# Designing a nanobody against a Faecalicoccus nucleotidyltransferase family protein

The target is a nucleotidyltransferase family protein from Faecalicoccus.

Target sequence: MNKSKQIYTLDEIKQIASSVFSQYPTIQSAYLFGSYARCEATPNSDLDFLIQLVDDEFITLKKSFIVDVDLEDAFHKQVDVLTNRDLLKLRSKNIEREMILIYESLSDE

Starting nanobody, numbered sequentially rather than by an antibody scheme: DVQLVESGGGLVQPGGSLRLSCAASESTYSKYAMAWYRQGPGEQRELVAVIKNENNTNYADSVKGRFTISRDNAKNMVYLLMSNLRPEDTAVYYCNRSENSPWGQGTQVTVSS

A model of the two together, with the target as the first chain:
């Protein structure tokens, strides 16, 4: 079935991703980038997220893997999750220009 | 039913090498991140390596520089190359997608002189 819901809308991404990210106190905020952020997504497109950690903390190997799996389960798609540290290593200005805030933790005030 | 079959374990001396293999029964595992875990005697199972694709790997600090995770998606295989093995690497090694997925039997690695 090739309906519009096989390509997630921004509102659907925000709702689904927030249900996952809110389970992790170390995640302060998250941004969408890539083909979904550029409005170029197809049914086979991956979801690309950039997460911002509380107080610039490192994410542990286990927690990073669990987040990947939770997102894959929630979206039934491949996901790519970068941190700010990953973004600095890549030095990609395209991600910064296209990224869209989709989640922000309310508990970090 | 998804089956995960680990193999390649054995008895090696300190400083030795082993290559572990993980065969998955379903191709859907080739889409997703995979990991190797290990469980030493009387210890909790711990994550040692994660692979998403050949350019996206990560490791526990205790094995960085000594272990290499890789995969062959066409064959539904994940590998763990272990080098410079130490007695503390003695464990049953498991591959899996998540702790909520069924575990295989694992493969025993014993590092002893």
């Amino acid at each position: 079935m090739n309906k519009s819901k096989q390509i997630y809308t921004l509102d659907e991404i925000k709702q689904i991703a927030s249900s996952v990210f809110s389970q992790y106190p170390t995640i302060q905020s998250a941004y969408l980038f890539g083909s979904y952020a550029r409005c170029e997504a197809t049914p086979n497109s991956d979801l690309d997220f950039l997460i911002q950690l509380v107080d610039d903390e490192f994410i542990t190997l286990k927690k990073s893997f669990i987040v990947d799996v939770d997102l894959e389960d929630a979206f039934h798609k491949q996901v790519d999750v970068l941190t700010n540290r990953d973004l600095l290593k890549l030095r990609s200005k395209n991600i910064e220009r296209e990224m869209i805030l989709i989640y922000e933790s309310l508990s970090d005030e | 039913d998804v089956q995960l079959v680990e193999s390649g374990g054995g008895l090696v001396q300190p400083g030795g090498s082993l290559r572990l293999s993980c065969a998955a029964s379903e191709s859907t595992y080739s889409k997703y991140a995979m990991a190797w875990y290990r469980q030493g005697p009387g210890e909790q199972r711990e994550l040692v390596a994660v692979i998403k694709n050949e350019n996206n790997t990560n490791y526990a600090d205790s094995v960085k520089g000594r272990f290499t995770i890789s995969r062959d998606n066409a064959k539904n295989m994940v590998y763990l190359l272990m080098s410079n093995l130490r007695p503390e690497d003695t464990a049953v090694y498991y591959c899996n997608r998540s702790e909520n997925s069924p575990w295989g039997q694992g493969t025993q690695v014993t590092v002893s002189s």

All structures and mutation effects described here are computed predictions, not measurements.

## 1. Tyr32 and Arg97

Mutating the binder's tyrosine 32 to glutamate and arginine 97 to asparagine is predicted to destabilize the complex greatly. In the starting design, Tyr32 in CDR1 rests against target Glu72, while Arg97 in CDR3 forms salt bridges with target Glu72 and Asp73. The variant has no reliable pose, plausibly because it removes a positive charge and adds a negative one beside this acidic pair. The starting design remains the current lead.

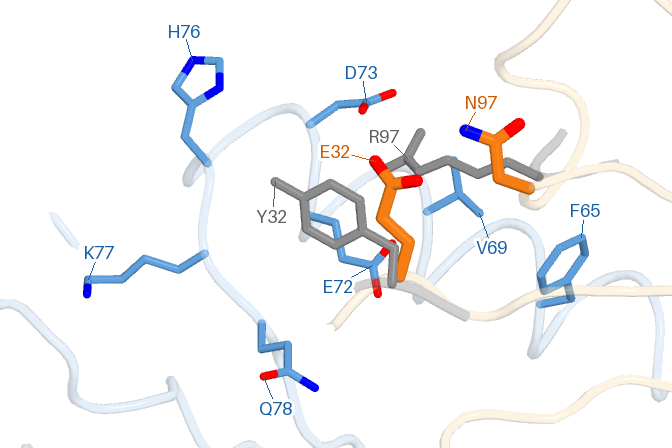
Arginine 97 to asparagine and tyrosine 32 to glutamate are overlaid on the earlier pose, with old side chains gray, new ones orange and target residues, including Glu72 and Asp73, blue. The close-ups each come from a single predicted structure, whose polar contacts are dashed; the description keeps to bonds found in a majority of the models.

## 2. Asn58 and Arg97

Changing asparagine 58 to phenylalanine and arginine 97 to histidine brings a large predicted destabilization. Binder Asn58, in CDR2, lies against target Leu61 in the lead, but the variant cannot be placed with confidence. Histidine is shorter than arginine and mostly neutral, so lost salt bridges are a likely cause, though the bulky phenylalanine may contribute.

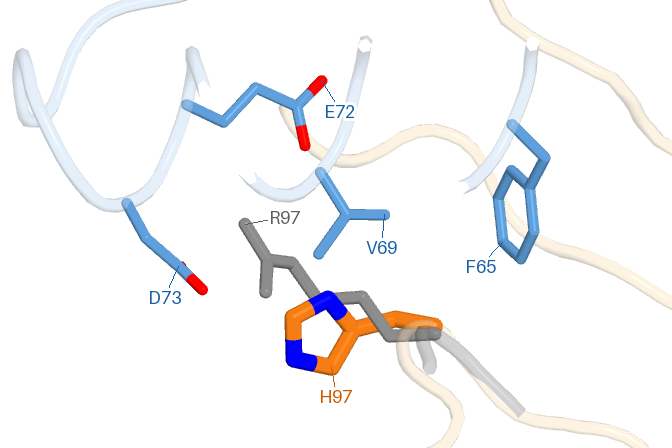
Arginine 97 to histidine is overlaid on the earlier pose, near target Val69, Glu72 and Asp73.

## 3. Ser98 and Ser101

Together, serine 98 to arginine and serine 101 to glycine are predicted to stabilize the complex. Binder Ser98 only grazes target Phe65 and Val69, whereas arginine reaches target Asp73 and forms a salt bridge. Position 101 makes no lasting contact in either form. A second positive charge at the acidic patch is the simplest explanation, although glycine could also alter the loop. This variant becomes the current lead.

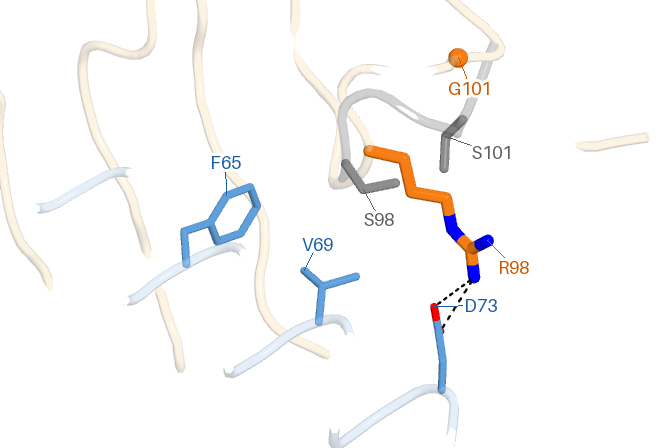
Serine 98 to arginine and serine 101 to glycine are shown with target Phe65, Val69 and Asp73.

## 4. Tyr32 and Val50

The variant with tyrosine 32 to serine and valine 50 to isoleucine is predicted to destabilize the complex. The binder's tyrosine lies against target Glu72 and Lys77, while the small serine hardly reaches Glu72. Isoleucine keeps valine's contacts with target Leu61 and Phe65, so the missing ring seems the likelier cause.

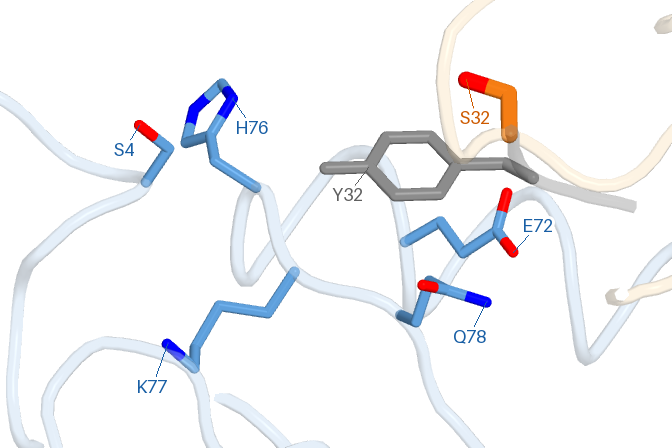
Tyrosine 32 to serine is shown beside target Glu72, His76, Lys77 and Gln78.

## 5. Tyr32 and Arg97

Mutating tyrosine 32 to proline and arginine 97 to lysine sharply destabilizes the modelled complex, leaving no dependable pose. In the lead, binder Arg97 touches target Val69 as well as bridging the two acids. Lysine keeps the charge but lacks arginine's broad hydrogen-bonding group, while proline removes an aromatic ring and restricts the CDR1 backbone. Either could be responsible.

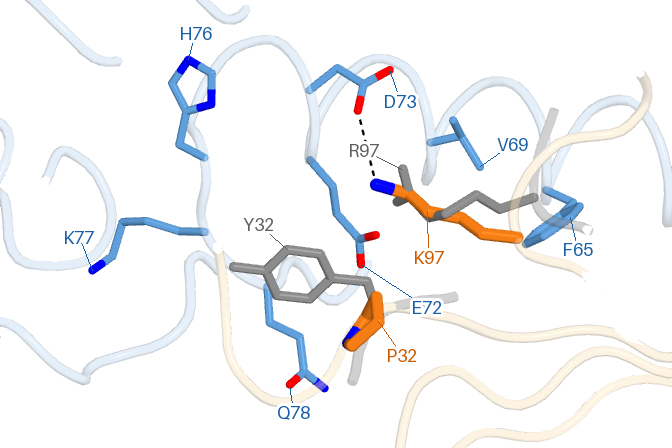
Arginine 97 to lysine and tyrosine 32 to proline appear with target Val69, Glu72, Asp73 and Lys77.

## 6. Tyr32 and Glu99

With tyrosine 32 to phenylalanine and glutamate 99 to asparagine, the complex is predicted to be far less stable. No convincing pose emerges. The first mutation removes only a hydroxyl group, whereas the second removes the charge that pairs with target Lys62. That salt bridge is the more probable loss, though this variant cannot separate the two.

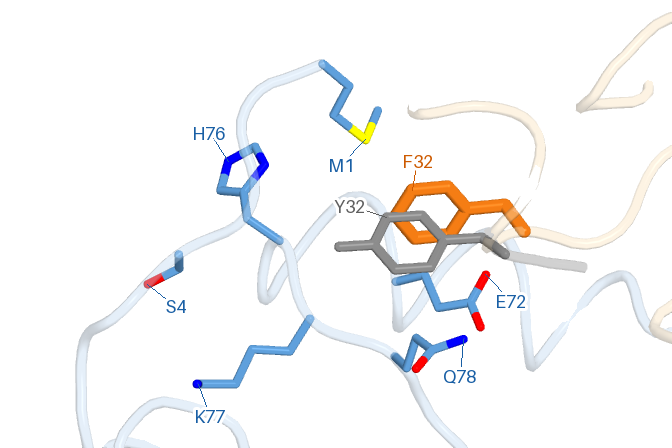
Tyrosine 32 to phenylalanine is shown near target Met1, Glu72, His76, Lys77 and Gln78.

## 7. Met34 and Tyr59

Changing methionine 34 to valine and tyrosine 59 to phenylalanine leaves predicted stability about the same. Before and after, binder position 34 only brushes target Phe65, and position 59 only brushes target Leu61. Binder Tyr37 gains a contact with target Phe65, without evident benefit. These peripheral positions seem to tolerate modest changes, and neither mutation is carried forward.

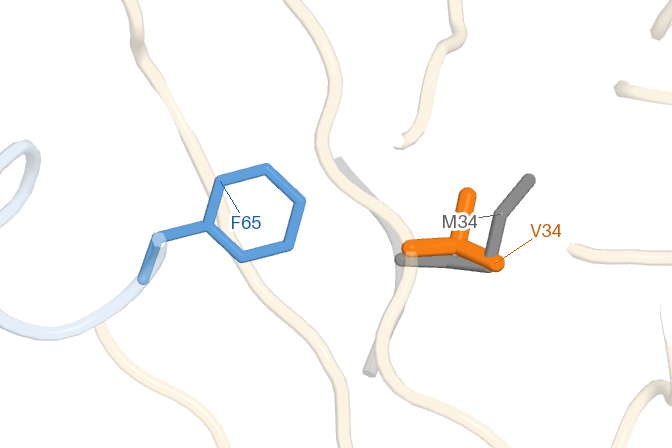
Methionine 34 to valine is shown with target Phe65.

## 8. Val50 and Tyr59

The combination of valine 50 to glycine and tyrosine 59 to tryptophan is predicted to destabilize the complex severely. Binder Val50 covers the hydrophobic target residues Leu61 and Phe65, and glycine has no side chain to do so. An unfilled gap is a reasonable inference, but with the pose uncertain, crowding by tryptophan is also possible.

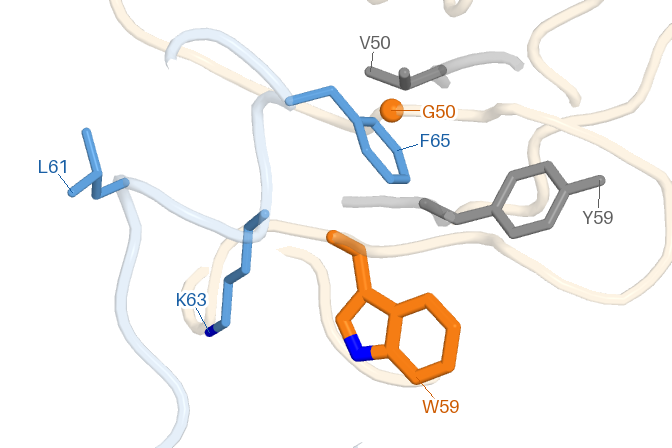
Valine 50 to glycine and tyrosine 59 to tryptophan appear with target Leu61, Lys63 and Phe65.

## 9. Val50 and Arg97

Mutating valine 50 to tyrosine and arginine 97 to tyrosine causes a steep drop in predicted stability, and the binder finds no clear placement. A ring may be too large for the space that valine fills against target Leu61 and Phe65. At binder position 97, tyrosine offers no positive charge to target Glu72 and Asp73.

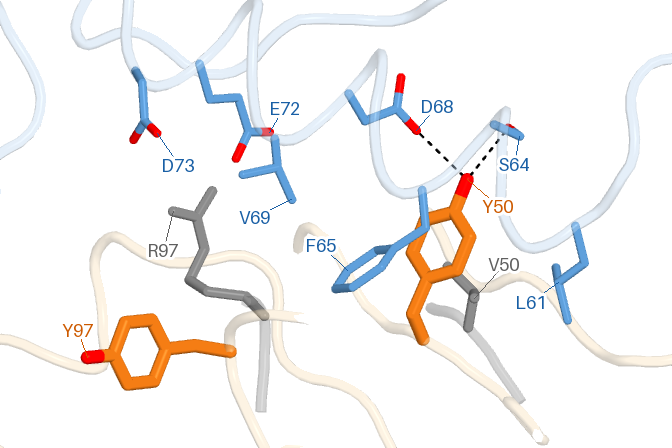
Valine 50 to tyrosine and arginine 97 to tyrosine are shown with target Leu61, Phe65, Glu72 and Asp73.

## 10. Lys52 and Asn58

This variant changes lysine 52 to tyrosine and asparagine 58 to phenylalanine, and is predicted to destabilize the complex greatly. In the current lead, binder Lys52 forms a salt bridge with target Asp68, which tyrosine cannot reproduce. The new pose is too uncertain to read. Phenylalanine at binder position 58 also appears in variant 2, so it may share the blame.

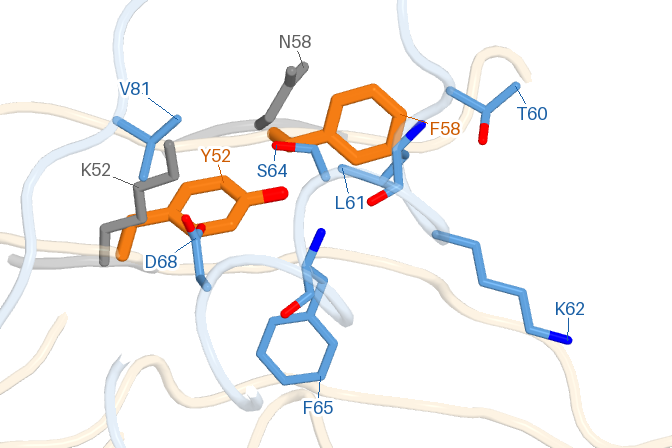
Lysine 52 to tyrosine and asparagine 58 to phenylalanine are overlaid on the earlier pose, near target Leu61, Ser64 and Asp68.

## 11. Tyr32 and Glu54

Pairing tyrosine 32 to phenylalanine with glutamate 54 to lysine is predicted to stabilize the complex. Binder Glu54 has no consistent partner, but lysine forms a salt bridge with target Asp80. Phenylalanine keeps the ring's contacts with target Glu72 and Lys77 and adds Gln78. Nearby, new hydrogen bonds link binder Lys52 to target Ser64, and binder Asn53 to target Asp46 and Gln78.

The charge reversal plausibly suits this second acidic region. Since Phe32 is accommodated here, the loss in variant 6 now points more firmly to binder Glu99. Both mutations enter the current lead.

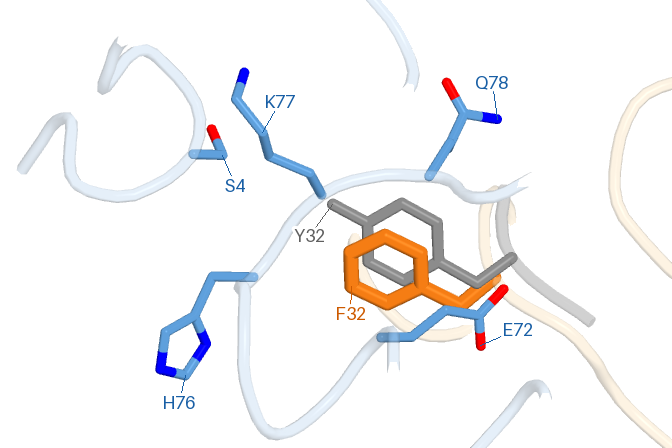
Tyrosine 32 to phenylalanine is shown with target Glu72, His76, Lys77 and Gln78.

## 12. Phe32 and Asn53

Changing phenylalanine 32 to valine and asparagine 53 to phenylalanine strongly destabilizes the predicted complex. Valine touches only target Glu72, giving up Lys77 and Gln78. Binder Asn53 hydrogen-bonds to target Asp46, Gln78, Asp80 and the backbone of Val79, whereas phenylalanine merely rests against Asp46 and Gln78. Binder Lys54 gains salt bridges with target Asp46 and Asp48, and binder Lys52 bonds to the backbone of target Val81. These gains apparently cannot offset the lost packing and hydrogen bonds.

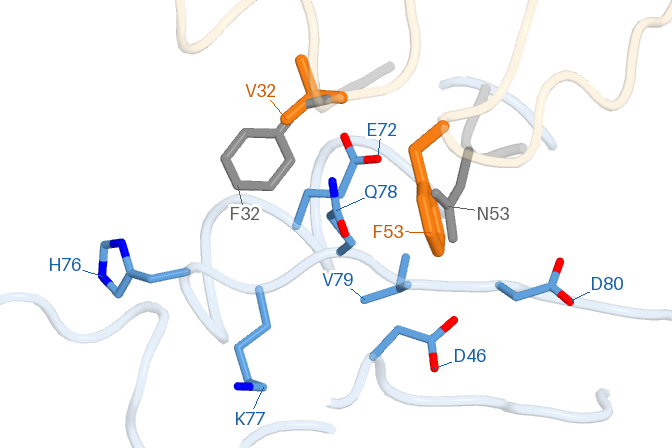
Asparagine 53 to phenylalanine and phenylalanine 32 to valine appear with target Asp46, Glu72, Gln78 and Asp80.

## 13. Lys31 and Asn58

Mutating lysine 31 to aspartate and asparagine 58 to glutamate is predicted to stabilize the complex. Binder Asp31 keeps the backbone hydrogen bond to target Gln78, packs against that residue and adds a salt bridge with target Lys3. Binder Glu58 stays against target Leu61 and gains a hydrogen bond to Ser64. The target's N terminus is further engaged, with Met1 meeting binder Thr28 and Phe32, and target Lys3 also meeting Phe32. Both mutations appear to add polar partners while preserving existing contacts, and the variant becomes the current lead.

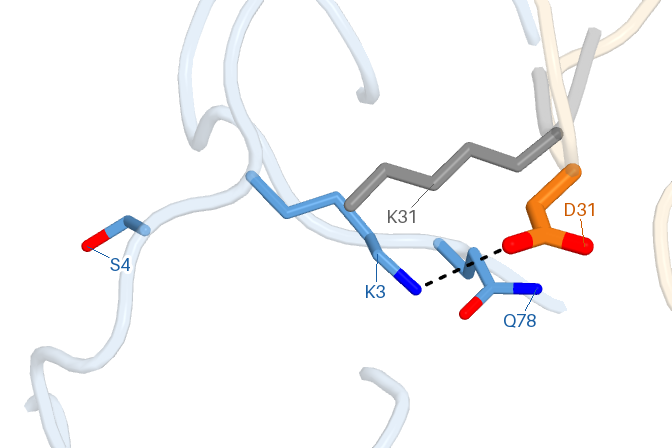
Lysine 31 to aspartate is shown with target Lys3, Ser4 and Gln78.

## 14. Arg97 and Arg98

With arginine 97 to glutamine and arginine 98 to asparagine, predicted stability falls sharply and no trustworthy pose remains. Both binder arginines lie against target Val69, and between them they pair with target Glu72 and Asp73. Neutral amides can form hydrogen bonds but not salt bridges, suggesting that polarity alone is insufficient here.

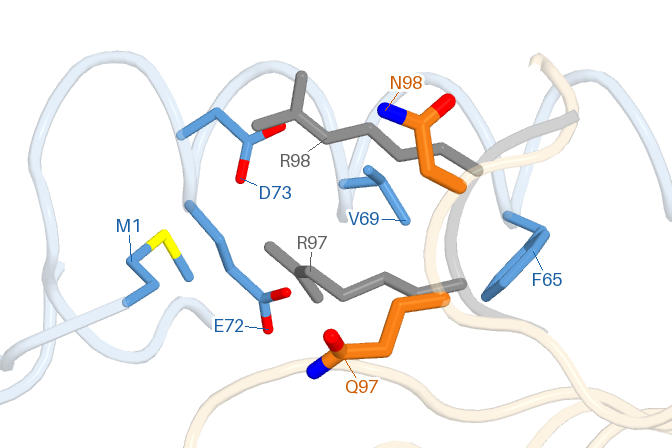
Arginine 97 to glutamine and arginine 98 to asparagine are overlaid on the earlier pose, beside target Val69, Glu72 and Asp73.

## 15. Tyr59 and Arg98

The variant carrying tyrosine 59 to tryptophan and arginine 98 to glutamate is predicted to destabilize the complex severely. Its pose is unresolved, but in the lead's arrangement glutamate would face target Asp73, probably turning attraction into repulsion. Binder Tyr59 has little contact to lose, yet tryptophan there also features in variant 8 and cannot be assumed harmless.

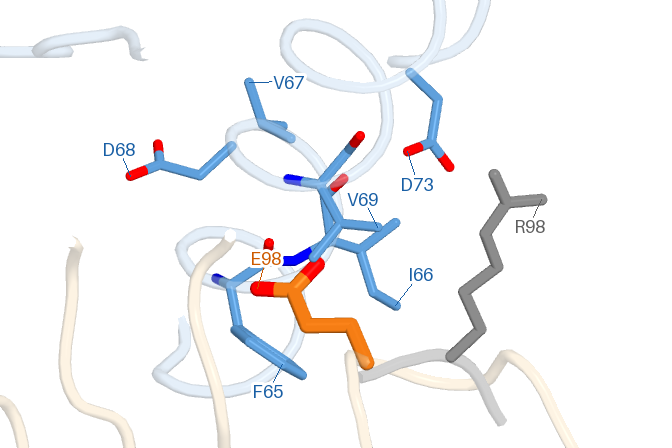
Arginine 98 to glutamate is overlaid on the earlier pose, near target Phe65, Val69 and Asp73.

## 16. Asn53 and Glu58

Changing asparagine 53 to tryptophan and glutamate 58 to threonine destabilizes the modelled complex. Tryptophan lies against target Asp46, Gln78 and Asp80 without asparagine's hydrogen bonds, and threonine retains target Leu61 but loses the bond to Ser64. Also lost are the links from binder Asp31, Lys52 and Lys54 to target Lys3, Ser64 and Asp80, respectively. As in variant 12, aromatic bulk seems a poor substitute for a polar network.

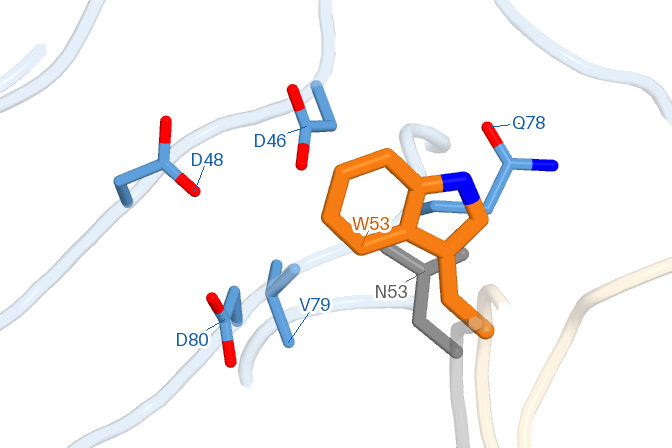
Asparagine 53 to tryptophan is shown with target Asp46, Gln78 and Asp80.

## 17. Thr28 and Ala33

Together, threonine 28 to valine and alanine 33 to lysine produce a large predicted destabilization. Valine loses threonine's contact with target Met1. Lysine preserves alanine's contacts with target Phe65 and Glu72, while adding packing against Asp68, a salt bridge with Glu72 and a hydrogen bond to the Val79 backbone. However, binder Phe32, Lys52 and Asn53 lose contacts with target Gln78, Asp68 and Asp46, respectively. The long side chain may gain its interactions by displacing its neighbours.

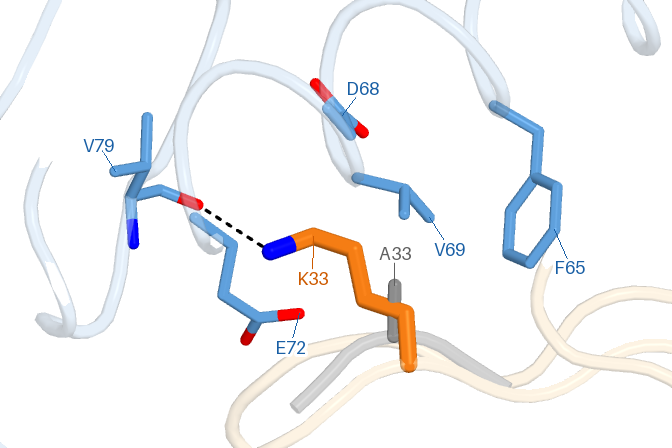
Alanine 33 to lysine is shown among target Phe65, Asp68, Glu72 and Val79.

## 18. Lys52 and Arg98

Mutating lysine 52 to valine and arginine 98 to asparagine is predicted to destabilize the complex greatly. In the lead, binder Lys52 bonds to target Ser64 and Asp68, and binder Arg98 pairs with target Asp73. The variant has no credible pose, probably because it withdraws positive charge from two places along the same acidic helix.

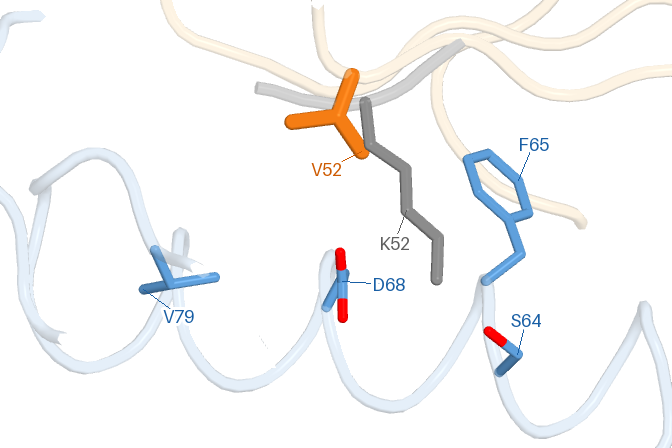
Lysine 52 to valine is overlaid on the earlier pose, near target Ser64, Phe65, Asp68 and Val79.

## The final design and what this target favors

The best design is variant 13, whose complex is predicted to be far more stable than the starting one, with a confidently modelled interface. It carries lysine 31 to aspartate, tyrosine 32 to phenylalanine, glutamate 54 to lysine, asparagine 58 to glutamate, serine 98 to arginine and serine 101 to glycine.

Final sequence: DVQLVESGGGLVQPGGSLRLSCAASESTYSDFAMAWYRQGPGEQRELVAVIKNKNNTEYADSVKGRFTISRDNAKNMVYLLMSNLRPEDTAVYYCNRRENGPWGQGTQVTVSS

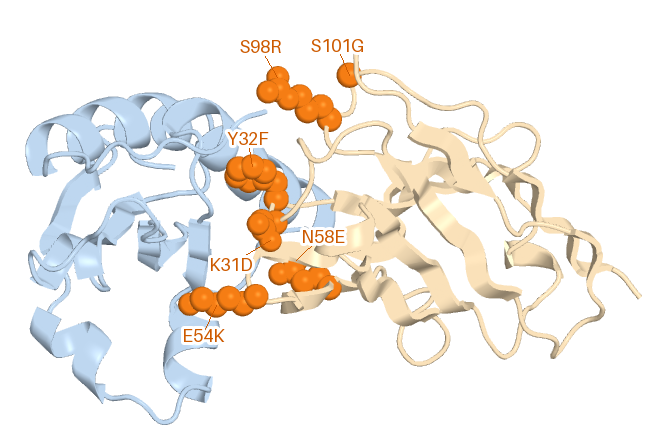
The whole final complex is shown with the target pale blue, the binder pale orange and the side chains that differ from the start as orange spheres.

Because the mutations come in pairs, the needs of individual positions are inferences. Above all, the predictions favor matching charge locally. Binder Arg97 and Arg98 meet the target's Glu72 and Asp73 patch, while binder Lys52 and Lys54 pair with target Asp68 and Asp80. Where the target presents Lys3 and Lys62, acids are favored at binder positions 31 and 99.

Around target Leu61 and Phe65, the predictions favor the compact aliphatic surface of binder Ala33, Ala35, Leu47 and Val50, bordered by Glu58 with its hydrogen bond to target Ser64. They also favor an aromatic ring at binder position 32 and a small hydrogen-bonding side chain, asparagine, at 53.

The changes they disfavor are neutralizing or reversing the paired charges, shrinking the ring at binder position 32, placing aromatics at 53, making position 50 much smaller or larger, and putting a long side chain at 33. New contacts appear to help most when the surrounding ones survive.